# Side-chain swaps in a minibinder against a Rhodoblastus response regulator

The binder covered a patch made of a helix near the start of the target's sequence and a loop leading into a helix near its end. The target was a response regulator from Rhodoblastus, possibly a single domain of it, and the binder was a 78-residue minibinder. All structures and outcomes here were computed from predicted interfaces, and none was measured.

Target sequence: MTDRTPACLTRLLVVDDDLIQRRLVAKIAAQVNHQVTEADSVAAAEAVLARAAQTGAPIDCVTVDLGLGDGLGADVLHLIADHCPQAQVLLVTGASGRPLQDTLQVARETRLEIHDVFIKPVDLVALRASLWRAREVLWAKRDAP

Starting binder: MSRRERRRQLRRQIADGILEVAGAKERLAEAIRRYIRARRDGDPREARLAFVNAIWIIILIADVKQDIARNRRELAAL

In silico complex, binder last:
Amino acid sequence: MTDRTPACLTRLLVVDDDLIQRRLVAKIAAQVNHQVTEADSVAAAEAVLARAAQTGAPIDCVTVDLGLGDGLGADVLHLIADHCPQAQVLLVTGASGRPLQDTLQVARETRLEIHDVFIKPVDLVALRASLWRAREVLWAKRDAP
Amino acid sequence: MSRRERRRQLRRQIADGILEVAGAKERLAEAIRRYIRARRDGDPREARLAFVNAIWIIILIADVKQDIARNRRELAAL
């Protein structure tokens, strides 16, 4: 067997209703070798997460902007818990206060792993490094005896 | 997919790309203003964040423009 397989790519979902920010995060994630799908709403995220789980290729990593127009970023955490509870989660937020704390409480209650948190304006260098580490961890797991 | 369906798809993709470039240009102007303010205010961390953001937006614009050009060429060849 000498062919590279799609199993070496991590499946990442970007959930963000801000078109330009979503496209930027997706571009950075793709540059560090994630296979990226975009969702601009809670409803769109649900469709992606459910379909991926149903096809046996669940999402490995999700970036979630907490300020979604059709709901709360915490609602996406419940969807992740339902469809891909082992996924790594990165949170992006405009404020630290209570919205972030409420979201972290949901993560604890659903036993989700929060890989990283970014306060806007997002440090894109730090974001790229964090996404690279997530990719490397998943590659190491697939190569482990 | 029929030739007619492909033409509609390409036209939609070109229109979406044009809108994306317009939005990205506005976001770039915002990043440049942030950079200028940060330099004026002596805030090197904010200046770096704005500068890196602007660079990624420039890269995004270039890629979307390339996609638009490719889709226009394909549309013309149908």

The patch mixed greasy target side chains (L19, I20, L24, I28, P121, L124, V125) with charged ones (D18, R23, K27, D123). Each variant was built from and compared with the reference, the best design up to that point.

## The two binder helices against the patch

The first variant combined E20D and G23E on binder helix 1. E20 had lain against target R23 and formed a salt bridge with it, while G23 only grazed target I20. The pair yielded a binder predicted to grip less firmly than the starting design, which remained the reference.

D20 kept the salt bridge but lost the packing. E23 reached target L19 and I20, yet brought its negative charge close to target D18. Either repulsion or lost packing could have been responsible.

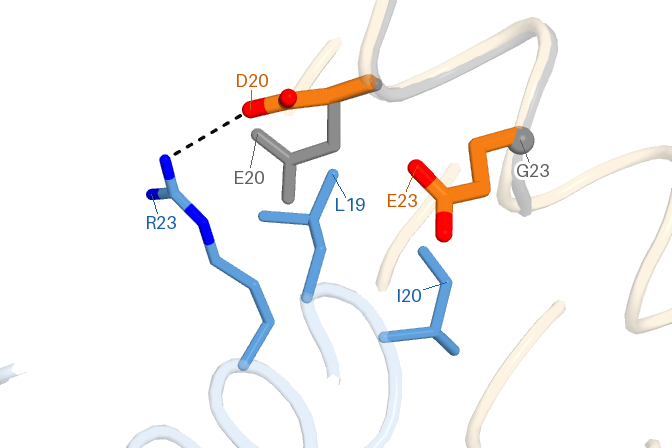
E20D and G23E beside target L19, I20 and R23, with old side chains gray, new ones orange and target residues blue. The close-ups each come from a single predicted structure, whose polar contacts are dashed; the text goes by what most predictions agree on, which may be fewer bonds.

Next came L49Q and L60V on helix 2. L49 had rested on target D123, and L60 had spanned target R23, L24 and K27. In this variant the predicted interaction was greatly weakened, and both swaps were dropped.

Q49 added a hydrogen bond to D123, but the shorter V60 no longer reached K27. Elsewhere, target R23 traded binder E20 for a salt bridge with binder D67, binder R34 left target P121, and binder A24 met target I20. Such scattered changes suggested a shifted fit, attributable to neither swap alone.

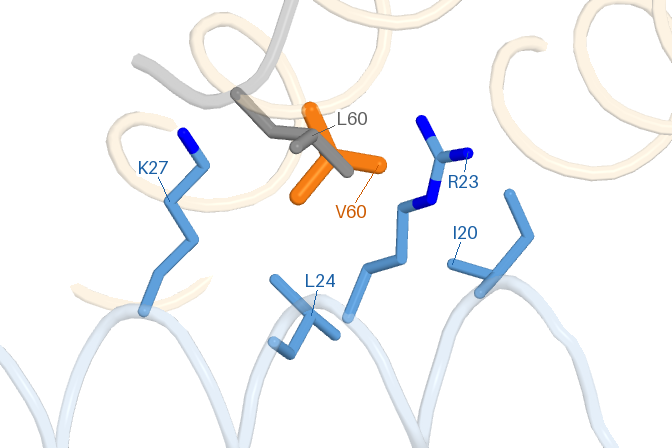
L60V with target I20, R23, L24 and K27.

E20T and G23L returned to the glutamate paired with target R23 and the glycine skimming target I20. With these swaps, the reference was outperformed in the prediction, and this variant replaced it.

T20 gave up the salt bridge and only brushed target L19, I20 and R23, while L23 settled against I20. Covering that hydrophobic side chain plausibly outweighed the lost charge pair, though the swaps were not tested separately.

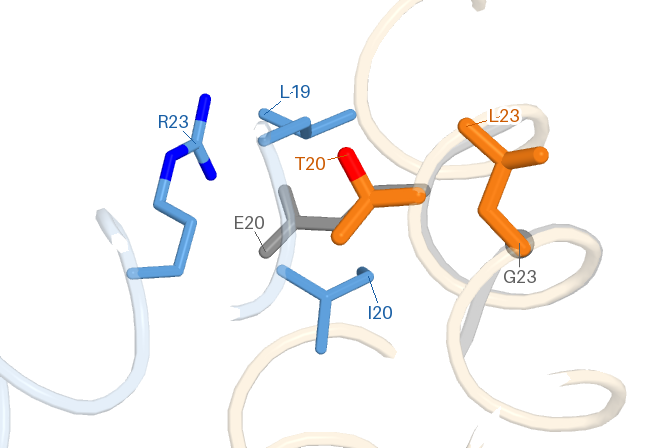
E20T and G23L with target L19, I20 and R23.

V52E changed a helix 2 valine that sat on target V125. It was likely a setback for predicted binding and was not kept. E52 still touched V125, so the probable cost was holding a carboxylate, which prefers water, against a nonpolar surface.

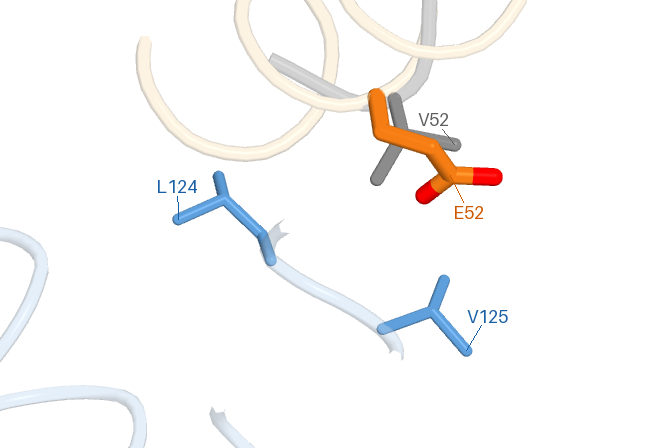
V52E with target L124 and V125.

L23T and L49F altered the leucines resting on target I20 and D123, respectively. They gave a binder expected to hold the target less firmly, and the reference stood.

T23 touched target L19 as well as I20, and F49 stayed on D123, so the contacts did not explain the decline. Threonine's smaller greasy surface and phenylalanine's bulk were both possible causes.

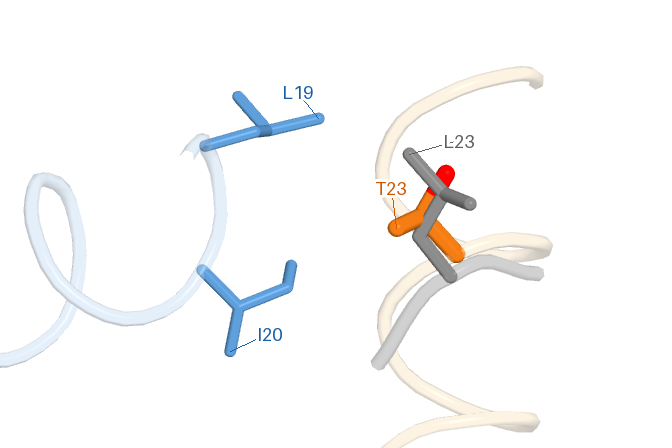
L23T with target L19 and I20.

## Charged residues around the target's first helix

D63N removed the charge from a helix 2 aspartate that lay against target K27 and made a salt bridge with it. The modelled interaction was weakened, so D63 stayed.

N63 hardly met the lysine, and binder W56 lost touch with target Q31. Because asparagine is about the size of aspartate, the missing charge was the likeliest cause.

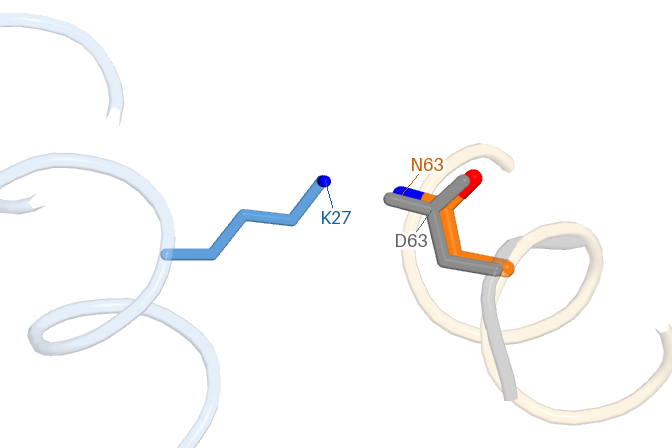
D63N with target K27.

R27G stripped the side chain from a helix 1 arginine that paired with target D18 and leaned on target I20. The reference remained by far the better binder in the prediction.

G27 made no lasting contact with the target. The arginine had apparently done two jobs, supplying charge at its tip and packing along its length. Glycine may also have made the helix less stable.

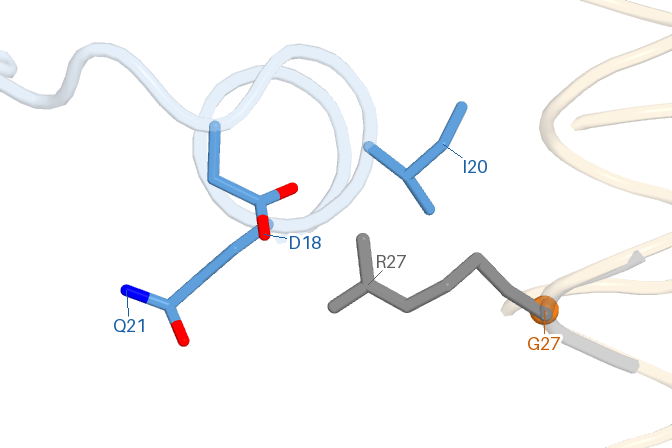
R27G with target D18, I20 and Q21.

R27K offered a different positive side chain in place of that arginine's contacts with target D18 and I20. This was likely a step back in predicted binding, and R27 was retained.

The binder's new lysine still lay on I20 but formed no salt bridge with D18. Positive charge alone seemed insufficient: arginine's longer reach and broad guanidinium group probably let it serve both partners.

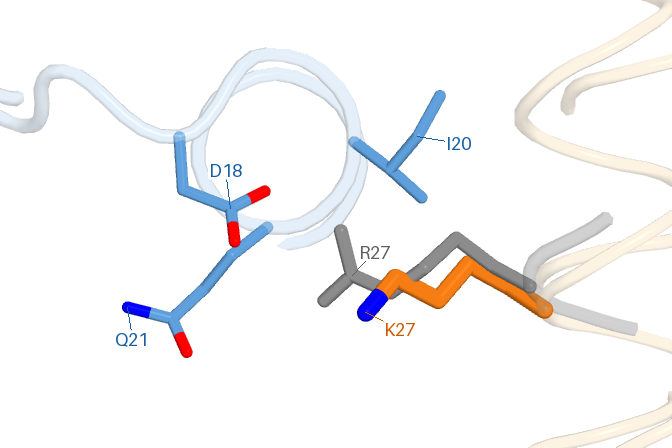
R27K with target D18, I20 and Q21.

## Hydrophobic packing on the target's first helix

I57H replaced a helix 2 isoleucine that sat against target L24. It produced a binder with a looser predicted grip and was set aside.

H57 still met L24, but the neighboring binder W56 lost its contact with target K27. A flat, polar ring was probably a poorer partner for leucine, and it may have nudged the tryptophan.

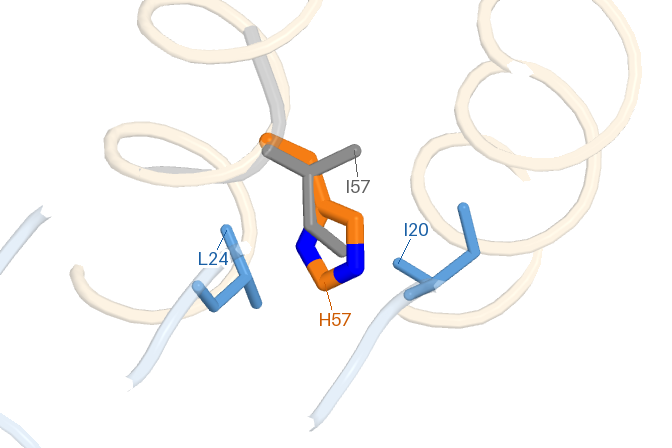
I57H with target I20 and L24.

I59V trimmed a helix 2 residue that touched target K27 in the reference. The computed interaction was essentially preserved, and the reference was left unchanged. V59 kept the contact, suggesting that isoleucine's extra carbon added little there.

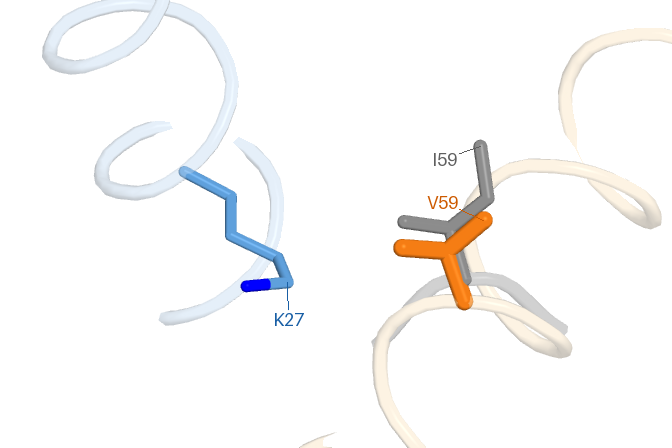
I59V with target K27.

L23W and L60I changed one leucine on each binder helix. L23 had covered target I20, and L60 had lain across target R23 and L24. The reference was predicted to be much the better binder, and neither swap was kept.

The variant could not be placed on the target with confidence, so no new contacts could be read. Tryptophan may have been too large, or isoleucine's branch near the backbone may have fitted poorly at position 60.

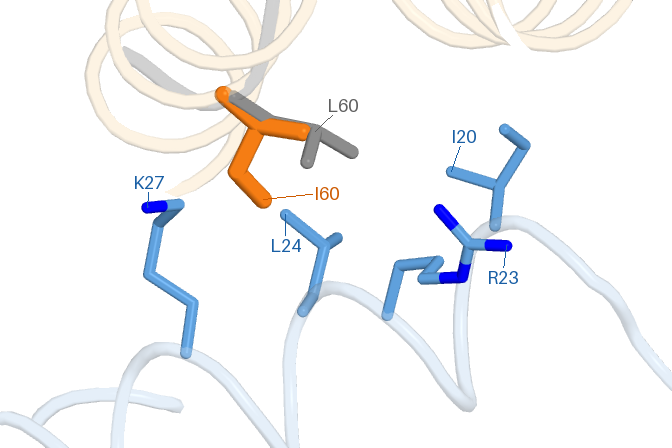
L60I with target I20, R23, L24 and K27, the variant laid onto the reference's pose.

L23I exchanged the leucine on target I20 for its isomer. For predicted binding it was likely a wash, and L23 stayed. I23 also rested on I20, which suggested that a medium-sized hydrophobic side chain mattered more here than its exact branching.

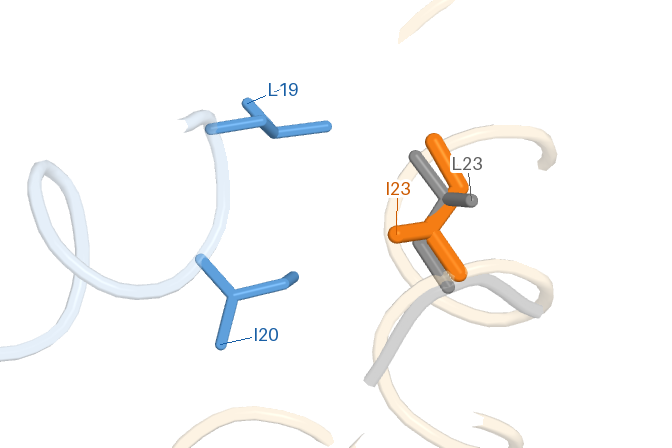
L23I with target L19 and I20.

## The target's P121 loop and the rest of the patch

L49I made the same exchange on helix 2, where the leucine touched target D123. It yielded a binder predicted to grip more firmly, which became the reference, carrying T20 and L23 with it.

I49 contacted target P121 as well as D123, and binder N53 gained a hydrogen bond to the backbone of target V122. Isoleucine's shape appeared to suit the loop better, perhaps by bringing nonpolar surface against the proline ring.

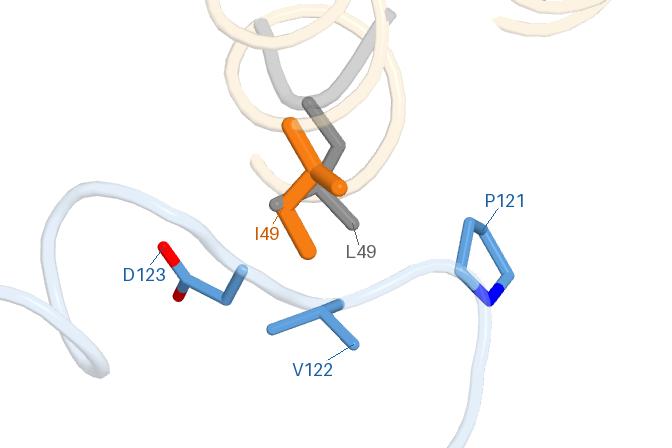
L49I with target P121, V122 and D123.

R34A and N53E were tried together. R34, on helix 1, had leaned on target P121, while N53 had bonded to the target's V122 backbone and touched its L124. The predicted interaction was roughly maintained, so the reference held.

A34 had no stable contact, and E53 kept only L124. Binder T20 also left target L19, and binder R45 lost a salt bridge to target D123. These contacts seemed dispensable, unless something compensated for them.

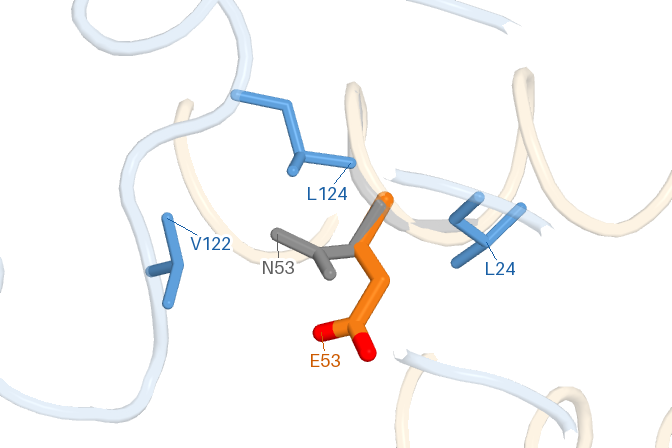
N53E with target L24, V122 and L124.

R34F put an aromatic ring in place of the arginine on target P121. The reference was about matched in predicted binding and was retained.

F34 also lay on P121, while the salt bridge from binder R45 to target D123 again disappeared. Rings often stack well on proline, but position 34 appeared fairly indifferent to its side chain.

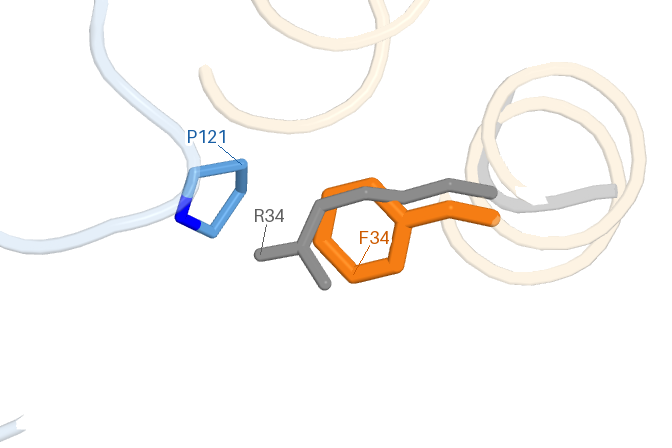
R34F with target P121.

A24R enlarged a helix 1 alanine that made only glancing contact with target I20. It was likely a major setback for predicted binding and was discarded.

No reliable bound arrangement emerged, so the cause was uncertain. A long, charged side chain may have found no room there, or been repelled by target R23. A light contact did not necessarily mean free space.

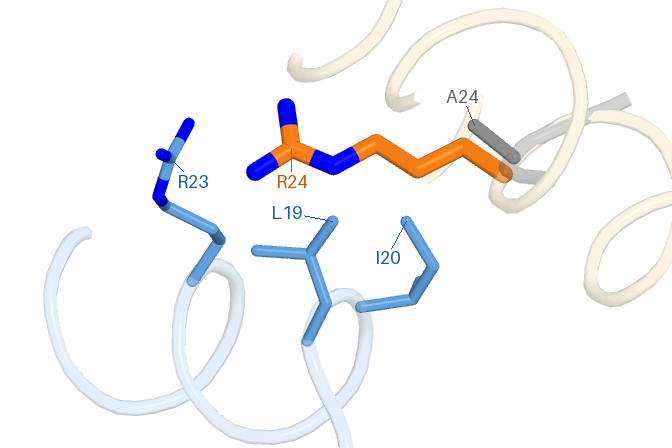
A24R with target L19, I20 and R23, the variant laid onto the reference's pose.

N53S shortened the asparagine that bonded to the target's V122 backbone and touched its L124. It gave a binder expected to grip about as firmly, and N53 stayed.

S53 only skimmed both residues, and the binder's T20 contact with target L19 and R45 bridge to target D123 were lost again. As with E53, losing the hydrogen bond cost little, so that bond was unlikely to explain the gain from L49I by itself.

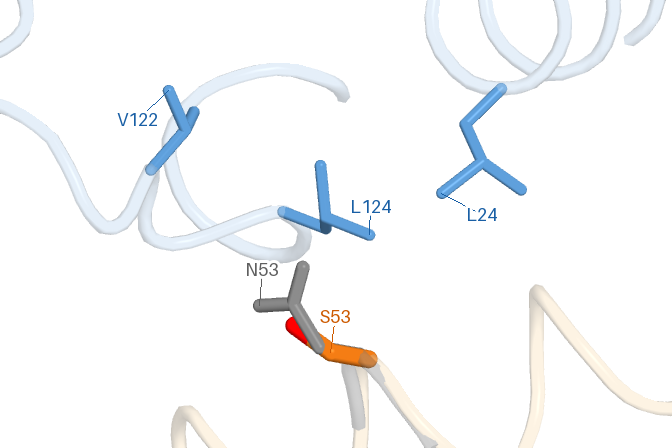
N53S with target L24, V122 and L124.

## What the target wanted from a binder

The best design carried E20T, G23L and L49I. It was predicted to bind far better than the starting binder, with a confidently modelled interface.

Final binder: MSRRERRRQLRRQIADGILTVALAKERLAEAIRRYIRARRDGDPREARIAFVNAIWIIILIADVKQDIARNRRELAAL

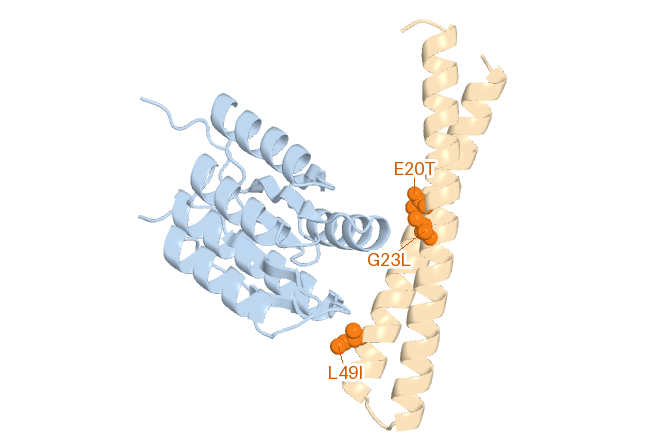
The whole final complex, with the target pale blue, the binder pale orange and side chains that differ from the start as orange spheres.

The predictions favored a hydrophobic center: binder leucine or isoleucine at 23 on target I20, I57 on target L24, V52 on target V125, and I49 against target P121 and D123. Binder L60 covered target I20, R23 and L24, and both variants that changed it fared far worse, though each carried a second swap. Binder W56 spanned target K27, I28, Q31 and L124, but was never varied.

Around that center, the predictions favored arginine at binder position 27 for target D18 and aspartate at 63 for target K27. Binder R48 paired with target D123 but went untested. Positions 34, 53 and 59 tolerated the swaps tried, and the salt bridge from position 20 could be given up when L23 came with T20.

The predictions argued against charged or polar residues at binder positions 52 and 57, arginine in place of the small A24, and lysine or glycine at 27. Less certainly, because the evidence came from paired swaps, they discouraged acidic, small polar or very bulky side chains at 23.